# Designing a minibinder for a bacterial DUF5615 domain-containing protein

The target is a bacterial DUF5615 domain-containing protein: MKFKLDENLGLAVARVLREAGHDVSTVYDQKLNGATDETIYDVCRREQRCLVTLDLDFGNVLRFPPEPTAGIVILRPPGKTLASTLAALARQMMAGLKQENVSGRLWIIEFGRIRIHQAAEPGD

The starting binder is: QNLTYDAEDGEYYINLNHRSPKERKVLLALVKSIIVIRVKALVKKGLSKEEIFEKAYEVAYEGIFTAKEILELQKFADEVIEKELKKQ

Modelled complex:
């Protein structure tokens, strides 16, 4: 699967995903560090890469609609953010991907569960 | 197959935690005991509070517990570290 990692995640998440055989691009690798959230969203949408981030701003579905994307994933470490904690959340995301499709959706990864944001049905 | 609906927030969840609350309570107590042992050893090495936390809390168990339980473990580790440092 194709992912784009926000600069806030560090290399631990990239390594876990690449070792599992995923195609991982980082904001840093594409020299997008310091780019606006809108620019990062647009790049992910155009490249059809699932965005993985710590930034809760990407949970604003009016600013960053998930439907035209390959998915938006927010990792929610409780309390202190450690590299091992981020790696564990990435492993939980991969476990979720064995069961459900992230494409066009917003996922929030918590320990023990994944929250899938349910968009209101259009035209109802 | 593990998708559940929560009426309070109107969202769906994938439940990845297959251990019962009772099992997690037992595991939580065990992990706390390990943290105490590690903190006591690490405090003697003159490490910073942050270094002691990182080394004592370095447990591959985070995927077992809920977010609330993880916060409880982190708070417990901080409290144990502070208590043991005051004994120095």
């Amino acid at each position: 699967m194709k992912f784009k990692l926000d600069e806030n995640l560090g290399l631990a998440v990239a390594r876990v995903l690449r070792e599992a055989g995923h195609d991982v691009s980082t904001v840093y690798d594409q020299k997008l560090n310091g780019a606006t959230d809108e620019t990062i969203y647009d790049v992910c949408r155009r490249e059809q890469r699932c965005l993985v981030t710590l930034d809760l701003d990407f949970g604003n579905v009016l600013r960053f609609p998930p439907e035209p994307t390959a998915g938006i994933v927010i990792l929610r470490p409780p309390g202190k953010t450690l590299a091992s904690t981020l790696a564990a959340l990435a492993r939980q995301m991969m476990a979720g991907l064995k069961q459900e499709n992230v494409s066009g959706r917003l996922w929030i990864i918590e320990f023990g569960r994944i929250r899938i944001h349910q968009a209101a049905e259009p035209g109802d | 197959q593990n998708l559940t609906y929560d009426a309070e927030d109107g969202e769906y969840y994938i439940n990845l935690n297959h251990r019962s609350p009772k099992e997690r309570k037992v595991l939580l107590a065990l992990v706390k005991s390990i943290i105490v042992i590690r903190v006591k050893a690490l405090v003697k090495k003159g490490l910073s509070k942050e270094e002691i936390f990182e080394k004592a809390y370095e447990v591959a168990y985070e995927g077992i517990f809920t977010a609330k339980e993880i916060l409880e473990l982190q708070k417990f580790a901080d409290e144990v570290i502070e208590k043991e440092l005051k004994k120095q």

Nothing here comes from a binding experiment; every structure and outcome is a prediction.

## Round 1: p.Gly63Tyr

Problem: Binder Gly63 lies in a loop, only grazing target Gln92 and Phe111. What happens when p.Gly63Tyr puts an aromatic side chain there?

Solution: The change is computed to be strongly favorable and enters the working design. Tyr63 itself makes no lasting target contact, and the gains appear elsewhere. Binder Glu54 now rests against target Leu82, binder Tyr61 meets target Phe111, and binder Phe65 forms a main-chain hydrogen bond with target Gly112. Binder Gln74 gives up its hydrogen bond to the backbone of target Pro78. Replacing a flexible glycine may settle the loop in a shape that presents its neighbors better.

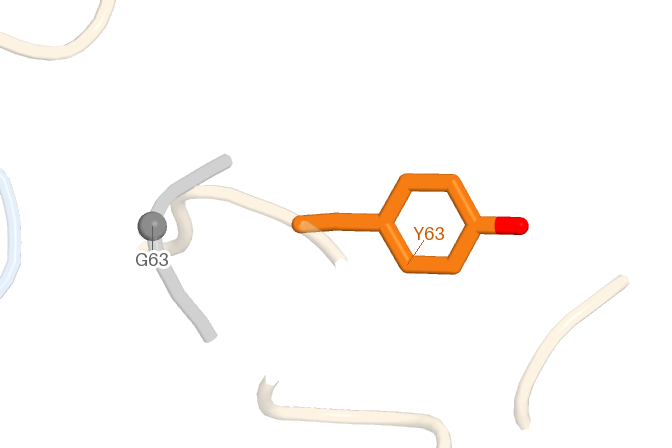
Close-up of p.Gly63Tyr with the old binder overlaid on the new pose, the old residue gray and the new orange; target residues, otherwise blue, are too distant to appear. In every panel, a dashed line is a polar contact in that particular model; the description keeps to bonds found in a majority of the models.

## Round 2: p.Phe65Val

Problem: Binder Phe65, also in a loop, bonds to target Gly112 through its backbone. How does the smaller side chain of p.Phe65Val fare?

Solution: It is computed to be unfavorable, so Phe65 stays. Valine keeps the same hydrogen bond, which leaves the result unexplained by contacts. The ring may help support the binder's own loop.

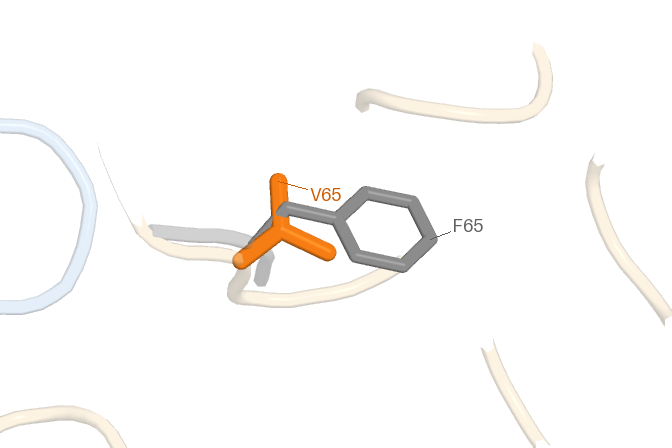
Close-up of p.Phe65Val, with no target residue near enough to draw.

## Round 3: p.Ala60Tyr

Problem: Ala60, in the binder's second helix, has no stable contact with the target. What does enlarging it through p.Ala60Tyr do?

Solution: The effect is computed to be strongly unfavorable, and alanine is kept. Tyr60 does not engage the target either. Neighboring Tyr61 loses its packing and hydrogen bond with target Thr85, although binder Glu62 gains a salt bridge to target Arg91. The bulky ring probably crowds the binder and shifts this helix.

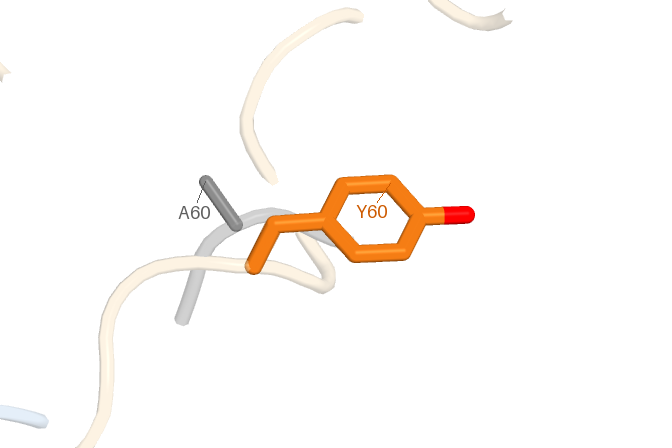
The site of p.Ala60Tyr, with no target residue in range.

## Round 4: p.Tyr13Asn

Problem: Tyr13, on the binder's second strand, lies against target Arg113 and Arg115. What follows from the short polar side chain of p.Tyr13Asn?

Solution: This change is computed to be unfavorable and is dropped. Asn13 only brushes the arginines and target Ile114, while binder Ile14 loses contact with target Gly96 and Trp107. A new salt bridge from binder Glu11 to target Arg115 does not make up the difference. An aromatic ring offers arginine a broad surface, which asparagine is likely too small to replace.

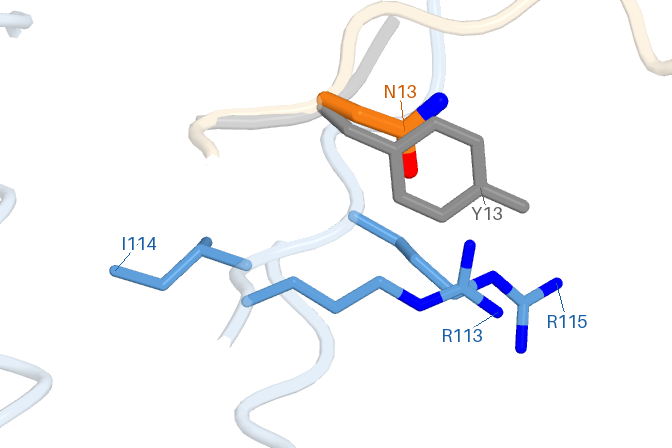
Close-up of p.Tyr13Asn with target Arg113, Ile114 and Arg115.

## Round 5: p.Asn15Tyr

Problem: Farther along that strand, binder Asn15 lightly touches target Gly112 and Arg113. What does p.Asn15Tyr bring?

Solution: The result is computed to be roughly neutral, and the working design retains Asn15. Tyr15 does pack against target Arg113, but binder Leu16 loses its own contact with that residue, and binder Asn17 loses its backbone hydrogen bond to target Gly112. The gain and the losses appear to cancel.

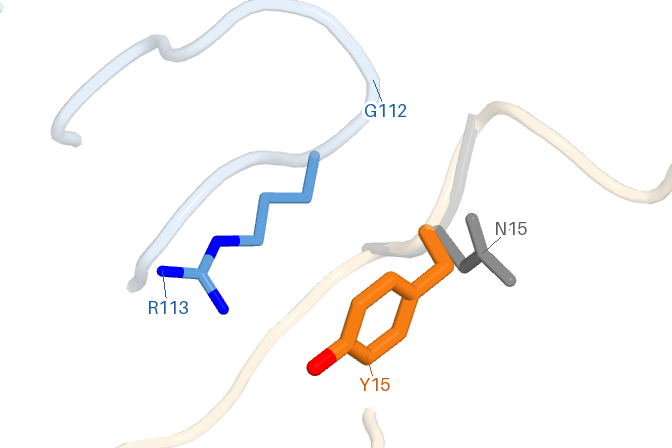
Close-up of p.Asn15Tyr beside target Gly112 and Arg113.

## Round 6: p.Arg19Phe

Problem: Binder Arg19 occupies a loop without a persistent target partner. What if p.Arg19Phe trades its charge for a hydrophobic ring?

Solution: The trade is computed to be strongly unfavorable and is not kept. Phe19 finds no partner either, while binder Ile14 parts from target Gly96 and binder Glu54 from target Leu82. These losses suggest an indirect disturbance, though they hardly explain its size.

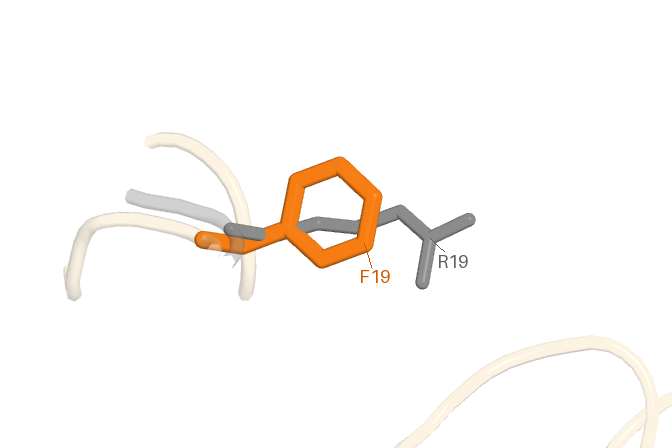
The site of p.Arg19Phe, with no target residue close enough to show.

## Round 7: p.Ile34Asp

Problem: Ile34 belongs to the binder's first helix and has no regular target contact. How does p.Ile34Asp affect the design?

Solution: Aspartate is computed to be unfavorable here, so isoleucine remains. The interface contacts are unchanged and offer no explanation. Aspartate is charged and a poor helix former, so the cost may lie in the binder's fold.

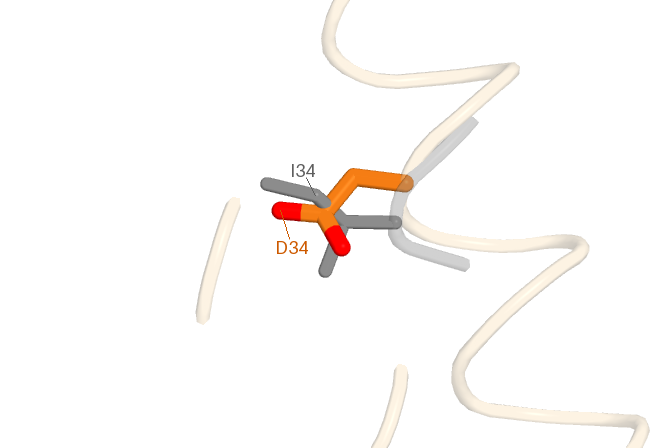
Close-up of p.Ile34Asp, with the target out of range.

## Round 8: p.Leu16Phe

Problem: Binder Leu16 reaches from a loop to target Gln92, Gly112, Arg113 and Ile114. What is the effect of a larger hydrophobic group, p.Leu16Phe?

Solution: It is computed to be strongly unfavorable, and Leu16 is retained. Phe16 keeps those contacts and the backbone hydrogen bond to Gly112, and also touches target Ala95. However, binder Ile14 comes away from target Trp107, and binder Glu54 from target Leu82. The rigid ring may fit only by displacing other parts of the interface.

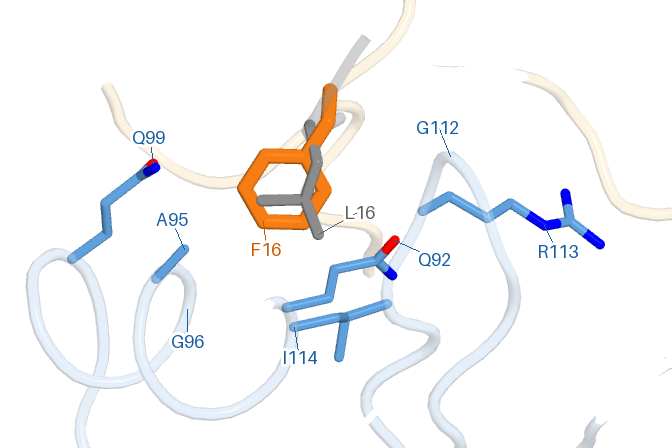
Close-up of p.Leu16Phe among target Gln92, Ala95, Gly96, Gln99, Gly112, Arg113 and Ile114.

## Round 9: p.Leu3Ile

Problem: Leu3, in a loop near the binder's N-terminus, rests on target Glu100 and Ile116. What happens when p.Leu3Ile moves the side chain's branch point?

Solution: The change is computed to be favorable and joins p.Gly63Tyr in the working design. Ile3 keeps the same partners. Elsewhere, binder Tyr13 gains a hydrogen bond to target Arg113, and binder Glu54 packs against target Ala83 and bonds to its backbone. Binder Phe53 leaves target Lys80 and Leu82, and binder Ile14 leaves target Gly96. The new branching may nudge the binder toward a pose with better polar contacts.

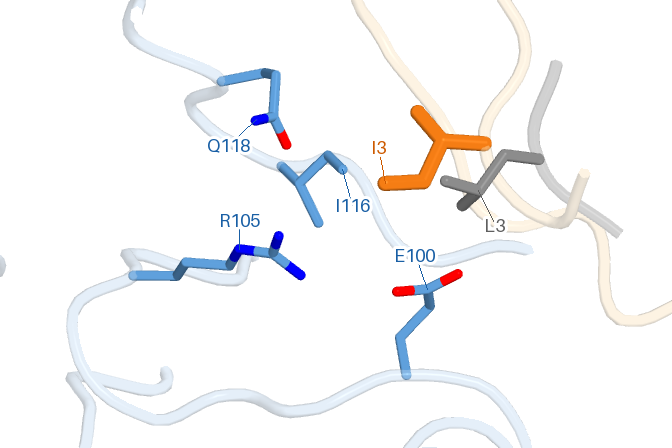
Close-up of p.Leu3Ile with target Glu100, Arg105, Ile116 and Gln118.

## Round 10: p.Ile34Asp

Problem: With Ile3 in the working design, what does p.Ile34Asp do in the binder's first helix?

Solution: Once again it is computed to be unfavorable and is set aside. Neither residue at position 34 holds on to the target. This time binder Glu54 loses its hydrogen bonds to the backbone of target Ala83 and Ser84, while binder Phe53 returns to target Lys80 and Leu82. Since the earlier penalty came without this shift, a less stable fold is the likelier common cause.

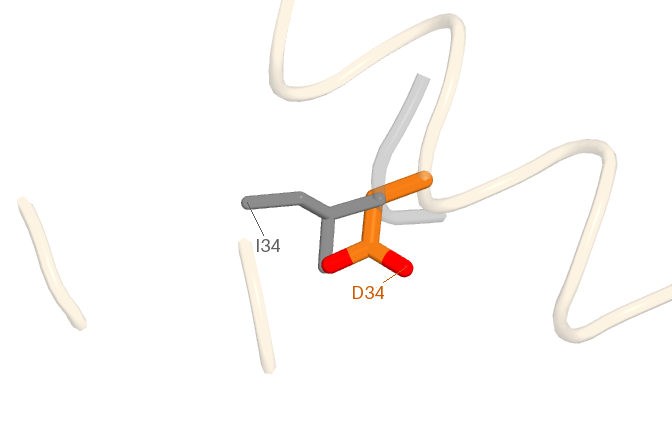
The site of p.Ile34Asp, with no target residue near enough to appear.

## Round 11: p.Tyr12Glu

Problem: On the second strand, binder Tyr12 pairs its backbone with target Ile116 and leans on target Gln118. How does the acidic replacement p.Tyr12Glu compare?

Solution: Glutamate is computed to be unfavorable, leaving Tyr12 in place. Glu12 preserves both interactions and adds a hydrogen bond to Gln118. Yet binder Tyr13 loses its hydrogen bond to target Arg113, and binder Glu54 separates from target Ala83. Tyrosine suits strands better than glutamate does, which may matter more than the added bond.

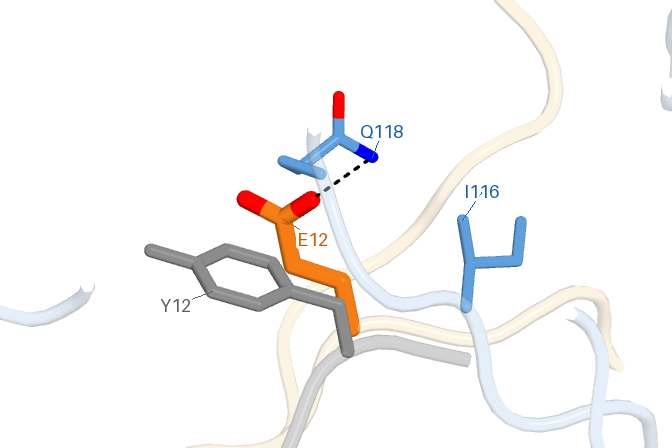
Close-up of p.Tyr12Glu next to target Ile116 and Gln118.

## Round 12: p.Leu71Phe

Problem: Leu71, in the binder's third helix, sits against target Pro78. What comes of p.Leu71Phe?

Solution: This replacement is computed to be strongly unfavorable and is discarded. Phe71 meets target Gly79 instead of Pro78, which binder Ala67 now touches, and binder Glu54 loses its bonds to the backbone of target Ala83 and Ser84. Leucine seems to fit the proline surface in a way that the larger, flat ring cannot.

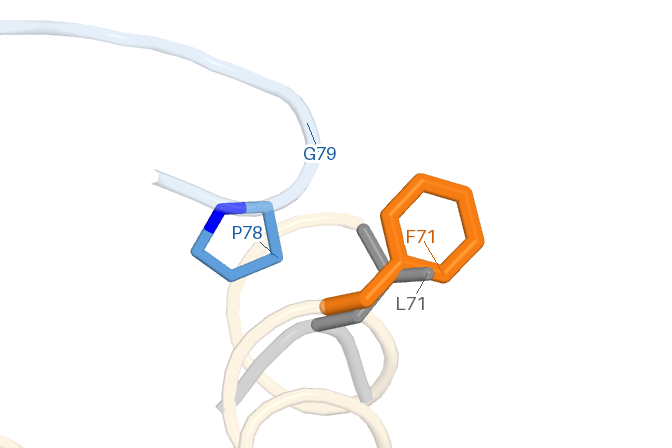
Close-up of p.Leu71Phe with target Pro78 and Gly79.

## Round 13: p.Ala60Tyr

Problem: How does p.Ala60Tyr behave in the binder's second helix now that the working design carries Ile3?

Solution: As before, it is computed to be strongly unfavorable, and Ala60 stays. Tyr60 still has no target partner. Binder Asp78 gains a salt bridge to target Lys80, but binder Glu54 and Glu58 lose their contacts with target Ala83 and Ser84, respectively. In both backgrounds this helix sheds contacts, consistent with limited room at position 60.

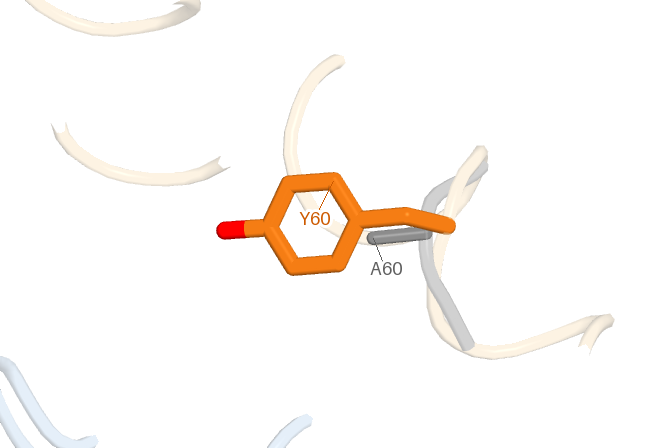
Close-up of p.Ala60Tyr, with the target too far away to draw.

## Round 14: p.Arg19Phe

Problem: What does the binder loop change p.Arg19Phe do alongside Ile3?

Solution: Here too it is computed to be strongly unfavorable, so arginine remains. Neither side chain engages the target. Binder Glu54 loses its bonds to the backbone of target Ala83 and Ser84 as binder Phe53 regains target Lys80 and Leu82. That shift also accompanies unrelated changes, so it says little about Arg19, which may help shape its own loop.

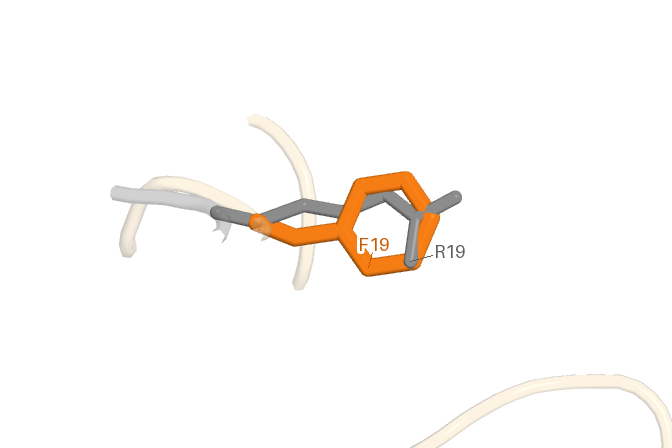
Close-up of p.Arg19Phe, with no target residue in view.

## Round 15: p.Val59Gly

Problem: Val59, in the binder's second helix, makes no sustained target contact. What happens when p.Val59Gly removes its side chain?

Solution: The removal is computed to be strongly unfavorable, and valine is kept. Gly59 likewise stays off the target, while binder Leu16 loses target Arg113 and binder Glu54 loses target Ala83. Glycine tends to loosen helices and may leave a gap inside the binder.

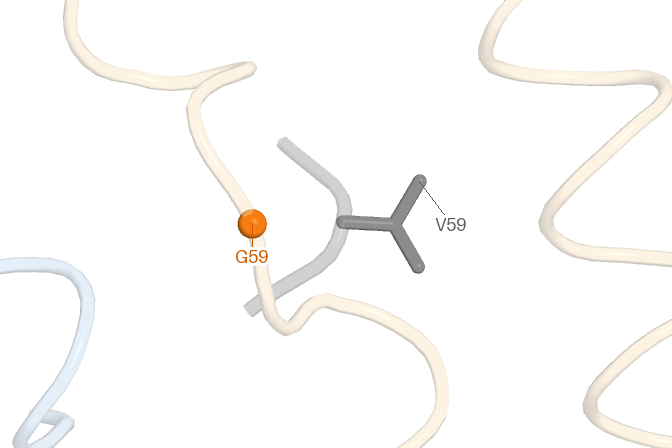
Close-up of p.Val59Gly with the old binder overlaid on the new pose and no target residue in range.

## Round 16: p.Tyr61Phe

Problem: From the same helix, binder Tyr61 nestles against target Ser84, Thr85, Ala88 and Phe111 and hydrogen bonds to Thr85. What does deleting its hydroxyl with p.Tyr61Phe do?

Solution: The change is computed to be unfavorable and is not carried forward. Phe61 keeps all the packing partners but cannot make the bond to Thr85. The hydroxyl therefore appears useful on this partly polar surface, although binder Glu54 also loses its bonds to the backbone of target Ala83 and Ser84.

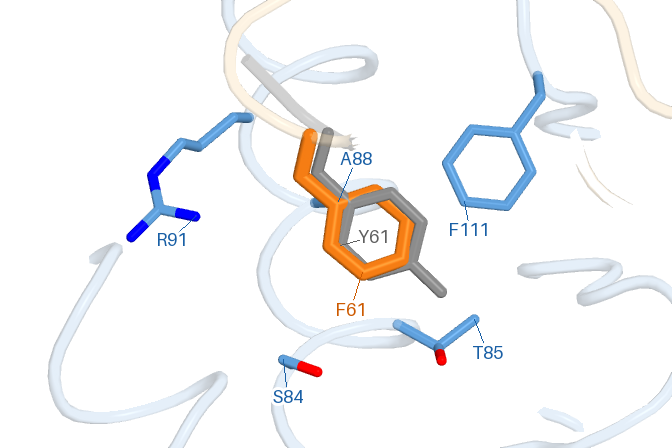
Close-up of p.Tyr61Phe with target Ser84, Thr85, Ala88, Arg91 and Phe111.

## Round 17: p.Phe65Leu

Problem: Leucine is closer in size to phenylalanine than valine is. How does p.Phe65Leu fare in the binder's loop?

Solution: Leucine is also computed to be unfavorable, and the working design stands. The backbone bond to target Gly112 survives, and the lost packing between binder Glu54 and target Ala83 explains little. Both aliphatic replacements fall short, suggesting that the loop benefits from the ring's size or shape.

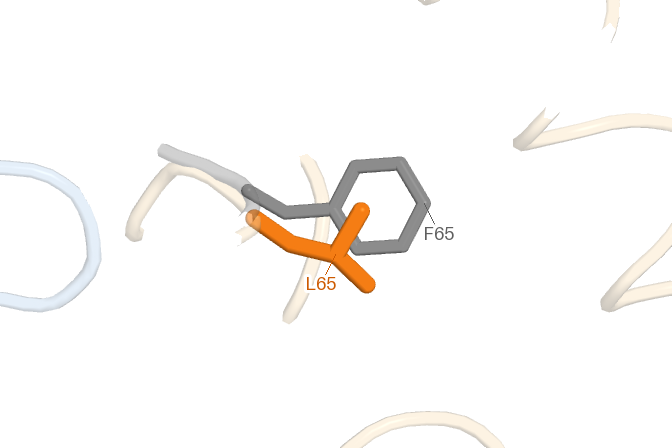
The site of p.Phe65Leu, with no target residue close enough to draw.

## What this target wants from a binder

The best design overall carries p.Leu3Ile + p.Gly63Tyr. Relative to the start it is computed to be strongly favorable, and its interface is predicted with confidence.

Its sequence is: QNITYDAEDGEYYINLNHRSPKERKVLLALVKSIIVIRVKALVKKGLSKEEIFEKAYEVAYEYIFTAKEILELQKFADEVIEKELKKQ

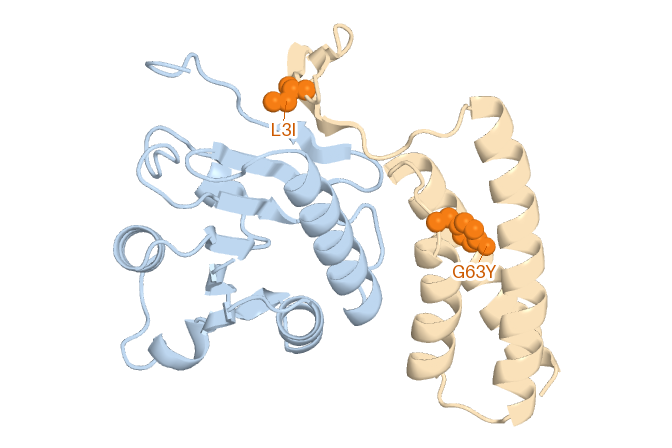
The whole final complex, with the target pale blue, the binder pale orange and the side chains from p.Leu3Ile + p.Gly63Tyr as orange spheres.

The predictions favor a binder that pairs backbones with the target from Phe111 to Ile116, here through binder Tyr12, Ile14, Leu16, Asn17, Phe65 and Ala67. They prefer tyrosine at binder position 12, beside target Gln118, and at 13, against target Arg113 and Arg115. Binder Asp6 and Asp9 add salt bridges to Arg113, though their worth is untested.

Hydrophobic contacts appear to depend on shape. The predictions favor binder Ile3 against target Glu100 and Ile116, binder Leu16 near target Ile114, and binder Leu71 on target Pro78. On the second helix they favor Tyr61, with a ring for packing and a hydroxyl for target Thr85, while binder Glu54 bonds to target Ala83 and Ser84.

Where binder side chains have no steady target contact, the predictions prefer tyrosine to glycine at 63 and favor keeping Arg19, Ile34, Val59, Ala60 and Phe65, probably to support the binder's shape. They argue most strongly against phenylalanine at 16, 19 or 71, tyrosine at 60 and glycine at 59.